Designing a minibinder against 60S ribosomal protein L23a

The target is 60S ribosomal protein L23a, with the sequence: MLRLRRQPKYPRKSAPRRNKLDHYAIIKFPLTTESAMKKIEDNSTPVFIVDVKANKHQIKQAVKKLYDIDVAKVNTLIRPDGKKAYVQLAPDYDALDVANKIGII

The starting minibinder has the sequence: PLSREEIRAKVRARLIELRAELGGEGELERMYERIMRSIPYMSDRGAVLELIIFREHVRMVRAAQQ

Computed backbone of the complex, before any changes:
Amino acid sequence: MLRLRRQPKYPRKSAPRRNKLDHYAIIKFPLTTESAMKKIEDNSTPVFIVDVKANKHQIKQAVKKLYDIDVAKVNTLIRPDGKKAYVQLAPDYDALDVANKIGII
Amino acid sequence: PLSREEIRAKVRARLIELRAELGGEGELERMYERIMRSIPYMSDRGAVLELIIFREHVRMVRAAQQ
């Protein structure tokens, strides 16, 4: 018995996707509300407003590049005012070491 | 190593410098004020992390103005 297959699936993509985001386009601004600052203090989790098109991997890479930090995980939430990203830093990240390295303190 | 008081003094000083680069208006001024009010209640690492984040945001805003 012979099975005939159609493998039309997708033609190979005929044009490259234009979804490349740079790090500055991905991270729009940090939240500084009282609750956002509490997240930093209690859980080492800064909160950002990010591009709605950015996925968790893109956000993680952007934060690593901009702040030279290890990110443990990213959680996102869509809101009317934009996409929020909760960026949990790795437990071994030390802000004092980074600050000394970049000479800011 | 820096004492707790020295860290806070440096964080505040750097925030003041960064604020001056921006001209002191609008949403960045409000961000600055919120961070400054929070520093006494934060750990050393929390305060420094807030400073690092604010600095990078100032750099982003500066870059966008060019």

Every structure and every effect on binding described here comes from computation, not from measurement.

1. M60->I changes a residue in the binder's third helix that rests against the target's Y24. Predicted binding improves. The isoleucine keeps that contact and adds the target's L66 and Y67, while the binder's H57 gains a hydrogen bond to Y67. A branched hydrophobic side chain probably fits this patch more snugly than flexible methionine. This variant becomes the template, the design on which further mutations are made.

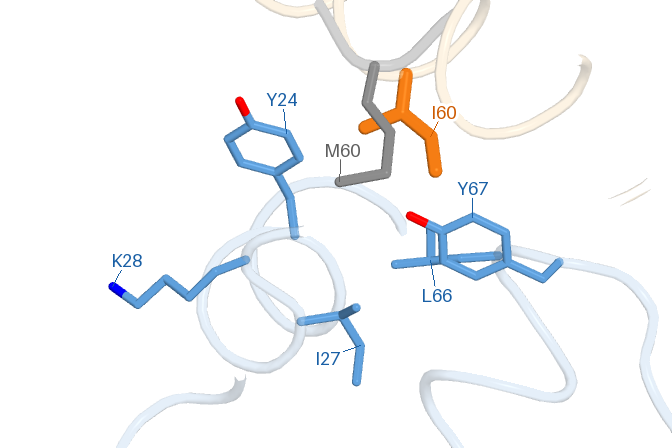
M60->I near the target's Y24, L66 and Y67, with the old side chain gray, the new one orange and target residues blue. These views use one predicted model apiece and draw its polar contacts as dashes; the discussion ignores those that don't recur across predictions.

2. R45->L + I53->T alters two third-helix residues: R45 forms a salt bridge with the target's D94, and I53 lies against the target's P30, P46, Y67 and I69. The modelled interface becomes much weaker. The binder shifts, its L45 meeting the target's I40, A95 and V98 and its T53 hydrogen bonding to the target's Y67. These contacts apparently cannot repay the lost charge pair and hydrophobic bulk. The template stays.

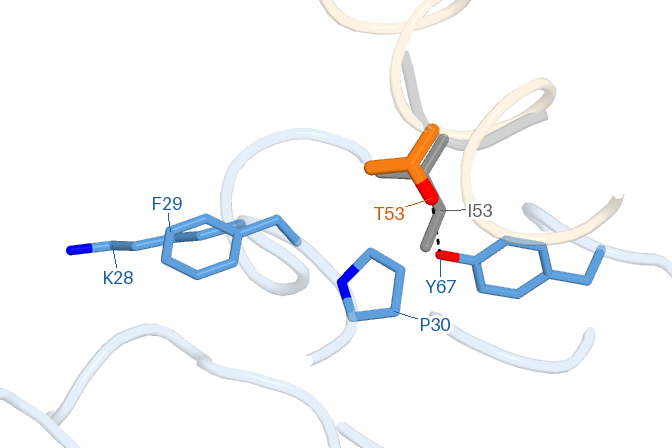
I53->T beside the target's F29, P30 and Y67.

3. In M31->F + L49->I + E56->N, second-helix M31 starts out touching the target's P30 and T32, while third-helix L49 and E56 touch the target's L89 and Y67, respectively. The combination is predicted to be highly detrimental to binding and is dropped. No reliable bound arrangement emerges, so there are no new contacts to help assign blame.

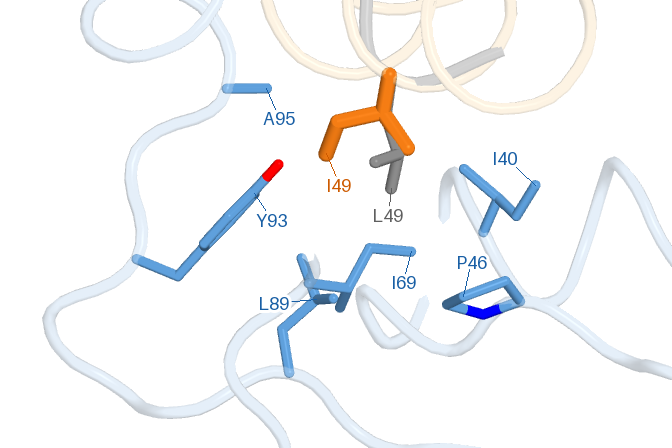
L49->I among the target's I40, P46, I69 and L89.

4. K10->R + G46->A replaces a first-helix lysine lying against the target's I105 and a third-helix glycine that grazes the target's I40 and E41. Swapping these in is expected to give a stronger binder. The arginine keeps the I105 contact, the alanine settles against E41, and the binder's I7 and M42 gain contacts with the target's L96 and M37, respectively. Alanine may fill a small gap and steady the helix, though arginine could also contribute. Both enter the template.

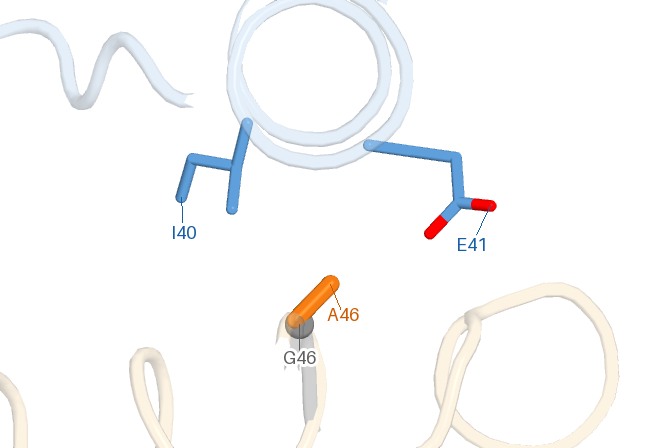
G46->A next to the target's I40 and E41.

5. R10->K + M42->Q restores the lysine by the target's I105 and replaces a loop methionine touching the target's M37 and I40. Predicted binding strength shrinks sharply, and the template stays. The binder finds no dependable placement. Earlier designs docked with lysine, so suspicion falls on the polar glutamine facing hydrophobic residues, although it is not tested alone.

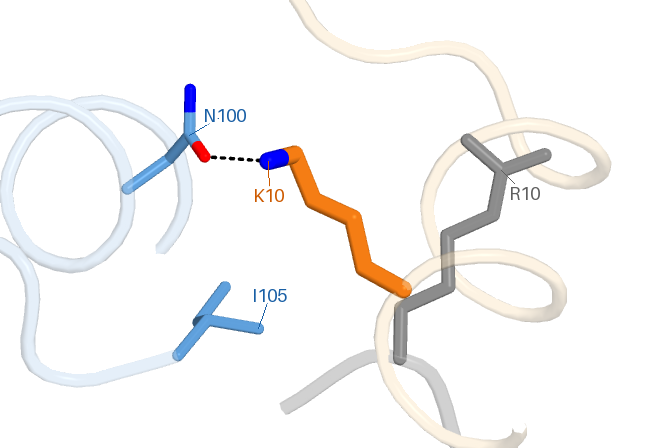
R10->K near the target's N100 and I105.

6. I7->V + L51->E + I60->Y changes binder residues that touch, in order, the target's L96, its I104, and its Y24, L66 and Y67. The trio greatly weakens modelled binding and is discarded. With the bound position uncertain, we can only suggest causes: a charge against I104, a bulky ring at position 60, or valine's shorter reach.

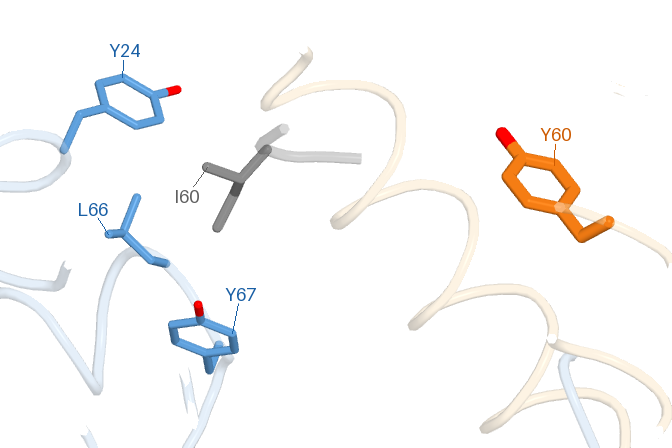
I60->Y facing the target's Y24, L66 and Y67.

7. R34->T replaces a second-helix arginine that leans on the target's T32 and hydrogen bonds to it. Predicted binding remains comparable. Threonine scarcely reaches T32, which suggests that the arginine's hydrogen bond is worth little overall, as is common where water competes. The template keeps arginine.

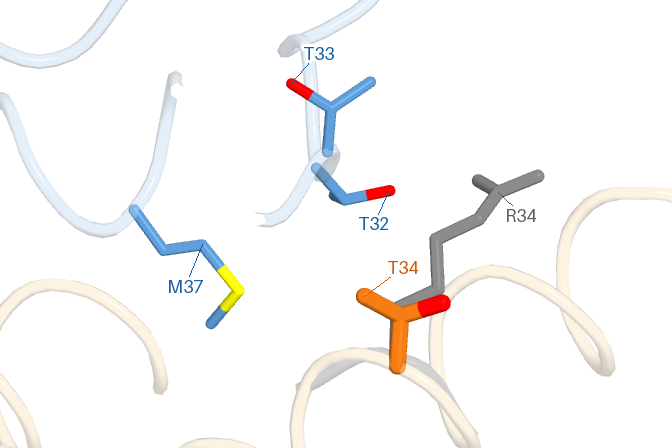
R34->T near the target's T32, T33 and M37.

8. R34->E + S38->Q revisits that arginine by the target's T32 and changes a serine one turn along, which touches the target's M37. The computed interface becomes stronger. The binder's glutamate preserves the hydrogen bond to T32, and its glutamine contacts both M37 and the target's own E34. Glutamine's longer reach is a plausible cause, but the charge reversal may help too. Both join the template.

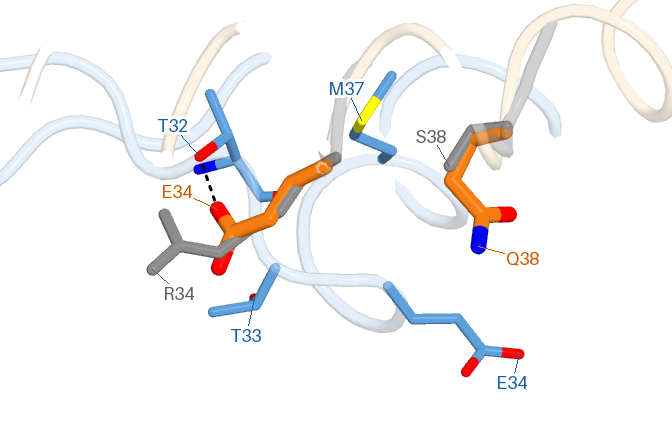
R34->E + S38->Q alongside the target's T32, E34 and M37.

9. M31->V + E50->K replaces the methionine on the target's P30 and T32 and a third-helix glutamate on the target's M37. The pair is predicted to harm binding severely and is not kept. The binder shifts: lysine hydrogen bonds to the backbone of T32, but valine hardly reaches that residue, and the binder's E34 and I35 lose it. One new hydrogen bond seems poor compensation for loosening the second helix's hold.

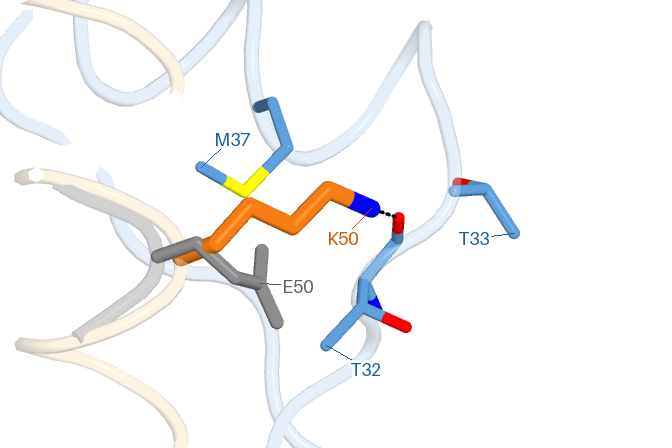
E50->K by the target's T32, T33 and M37.

10. R10->Y + E34->I alters the binder's contact with the target's I105 and its hydrogen bond to the target's T32. The result is expected to be a far weaker binder, so the template stands. No convincing complex forms in the prediction. Losing that hydrogen bond was tolerated in variant 7, so tyrosine or isoleucine may simply fit poorly.

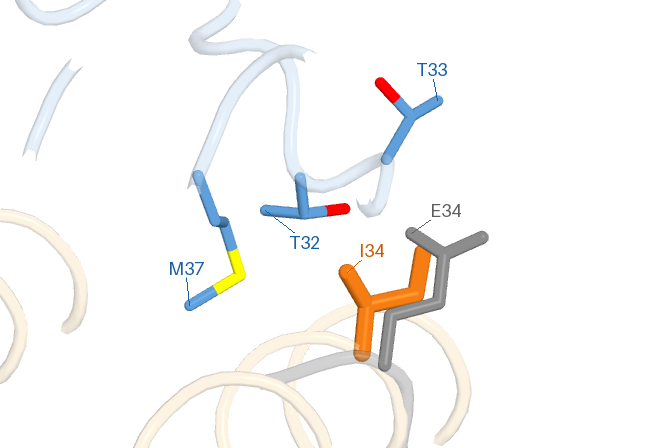
The binder's E34->I near the target's T32, T33 and M37.

11. E50->D + E56->L changes the glutamates resting on the target's M37 and Y67, respectively. Modelled binding strength drops steeply, and neither mutation is retained. The binder has no trustworthy docking position. Aspartate offers M37 less nonpolar surface and suits helices less well, but its effect cannot be separated from leucine's.

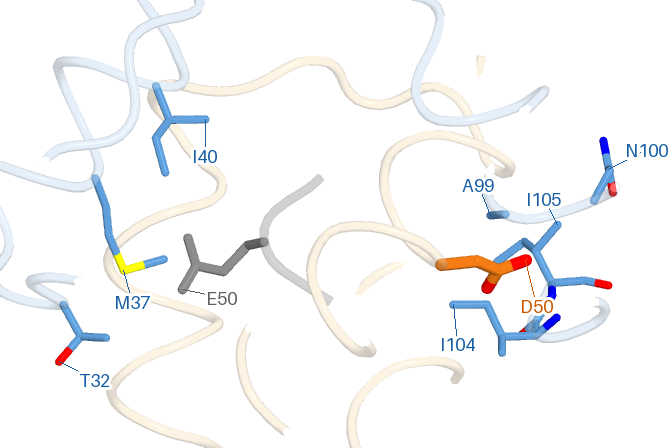
E50->D with the target's T32, M37 and I40.

12. E56->R reverses the charge of the binder residue beside the target's Y67. It greatly weakens predicted binding, and the template stays. No well-defined complex results. This single mutation is clearly unfavorable in this template, although the known contacts do not explain why.

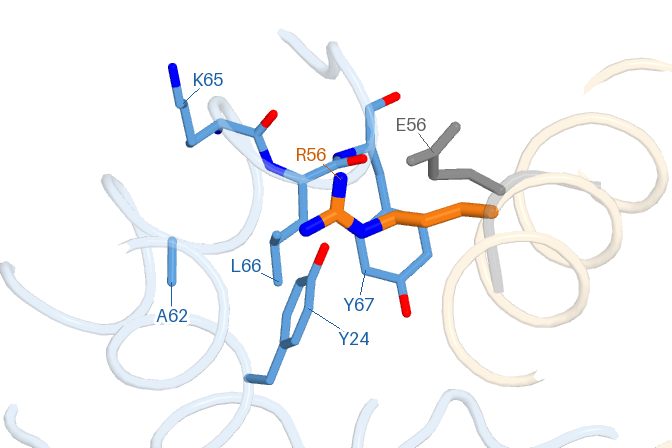
E56->R near the target's K65, L66 and Y67.

13. In M42->I + L49->Q + E56->K, the original residues touch, in order, the target's M37 and I40, its I69 and L89, and its Y67. Predicted binding deteriorates greatly, and the variant is set aside. Its placement is unresolved. Glutamine would bring a polar group into a hydrophobic site, and lysine repeats the charge reversal of variant 12, so either could contribute.

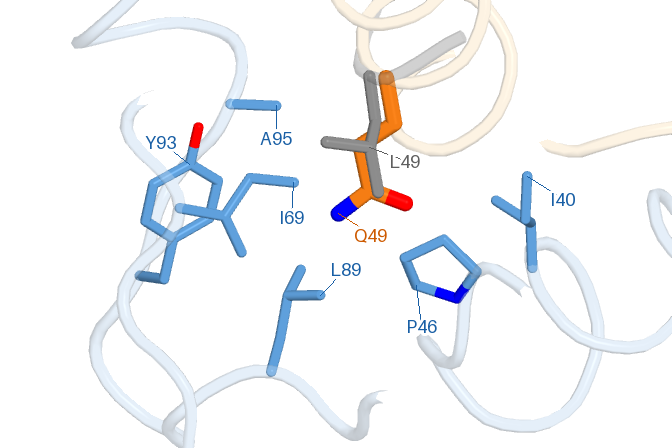
L49->Q among the target's I40, I69 and L89.

14. R45->N + A46->K replaces the arginine that pairs with the target's D94 and touches its L96, along with the alanine against the target's E41. The modelled interface becomes far weaker, and the template is unchanged. There is no credible bound structure to inspect. Asparagine cannot form the salt bridge, and lysine may be too large here despite the nearby negative charge.

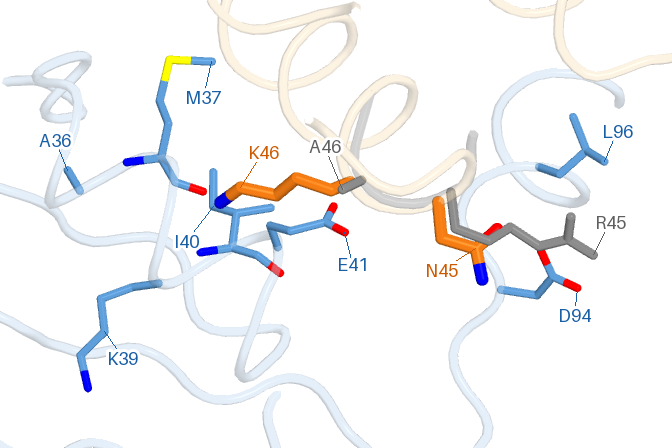
R45->N + A46->K near the target's I40, E41, D94 and L96.

15. M31->Q + L51->W changes the methionine on the target's P30 and T32 and the third-helix leucine on the target's I104. This is predicted to be detrimental to binding and is not adopted. Glutamine hydrogen bonds to the backbone of P30, and tryptophan adds the target's I102. However, the binder's I52 loses the target's A95 and A99, and its R14 loses a hydrogen bond to the backbone of I104. The large ring may be displacing its neighbors.

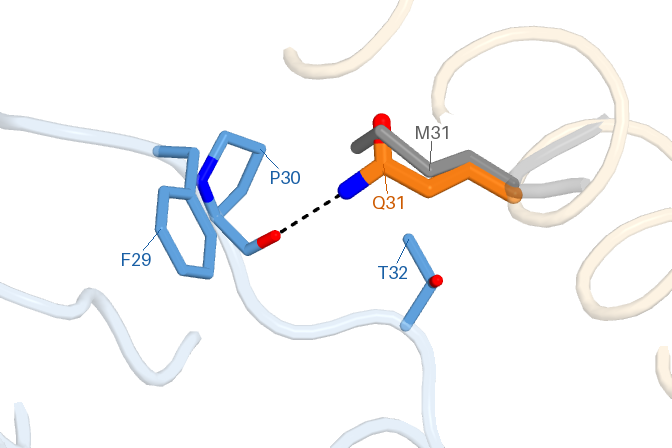
M31->Q beside the target's F29, P30 and T32.

16. D44->G + E50->I + E56->R changes three third-helix residues: D44 has no lasting target contact, E50 touches the target's M37, and E56 its Y67. Swapping these in gives a binder predicted to be stronger, and it becomes the template. Isoleucine covers the target's M37 and I40, the binder's L49 also reaches I40, and arginine stays against Y67. Glycine makes no steady contact. The gain comes although the binder's R45 loses its salt bridge and its R14 loses the backbone hydrogen bond. Replacing a charge with a hydrophobic group at position 50 is a likely reason, but it is not isolated. Since E56->R alone was harmful, its effect either depends on its companions or is outweighed by them.

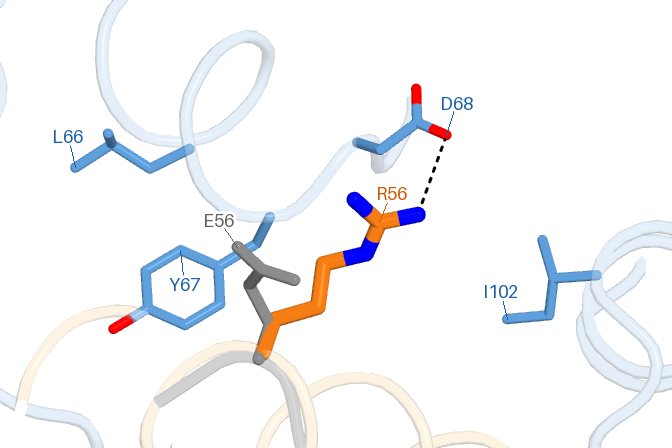
E56->R near the target's L66, Y67 and D68.

The best design is variant 16, predicted to bind far better than the start through a confidently modelled interface. It carries K10->R + R34->E + S38->Q + D44->G + G46->A + E50->I + E56->R + M60->I.

Its sequence is: PLSREEIRARVRARLIELRAELGGEGELERMYEEIMRQIPYMSGRAAVLILIIFRRHVRIVRAAQQ

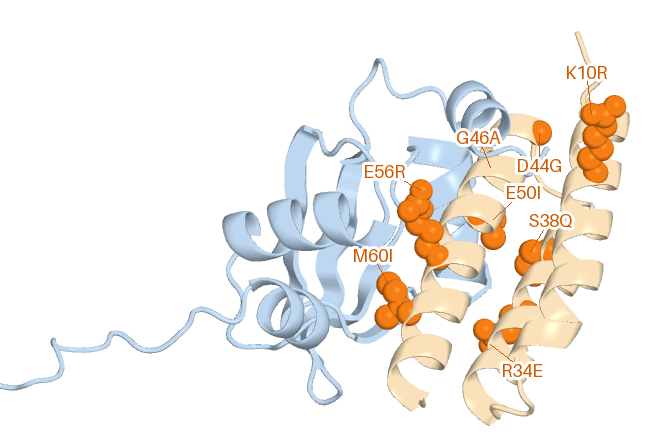
The final complex, with the target pale blue, the binder pale orange and side chains that differ from the start as orange spheres.

For this target, the predictions favor a largely hydrophobic face on the binder's third helix. They favor isoleucine at 60 against the target's Y24, L66 and Y67, and at 53 against its P30, P46, F48 and Y67, with the binder's H57 hydrogen bonding to Y67. Aliphatic residues at binder positions 48 to 52 cover the target's M37, I40, L89, A95, L96, V98 and I104, and a small alanine at 46 suits the approach to its E41.

Around this core, the favored design keeps methionines at 31 and 42, with polar glutamate at 34 and glutamine at 38 along the target's T32 to M37 stretch. Arginines at binder positions 10 and 14 lie against the target's I105 and I104. Arginine also remains at 45, though its salt bridge appears dispensable.

The predictions discourage polar replacements at binder positions 42, 49, 51 and 53, large rings at 10, 31, 51 and 60, and arginine at 56 on its own. Only the last warning rests on a single mutation, so the others remain tentative.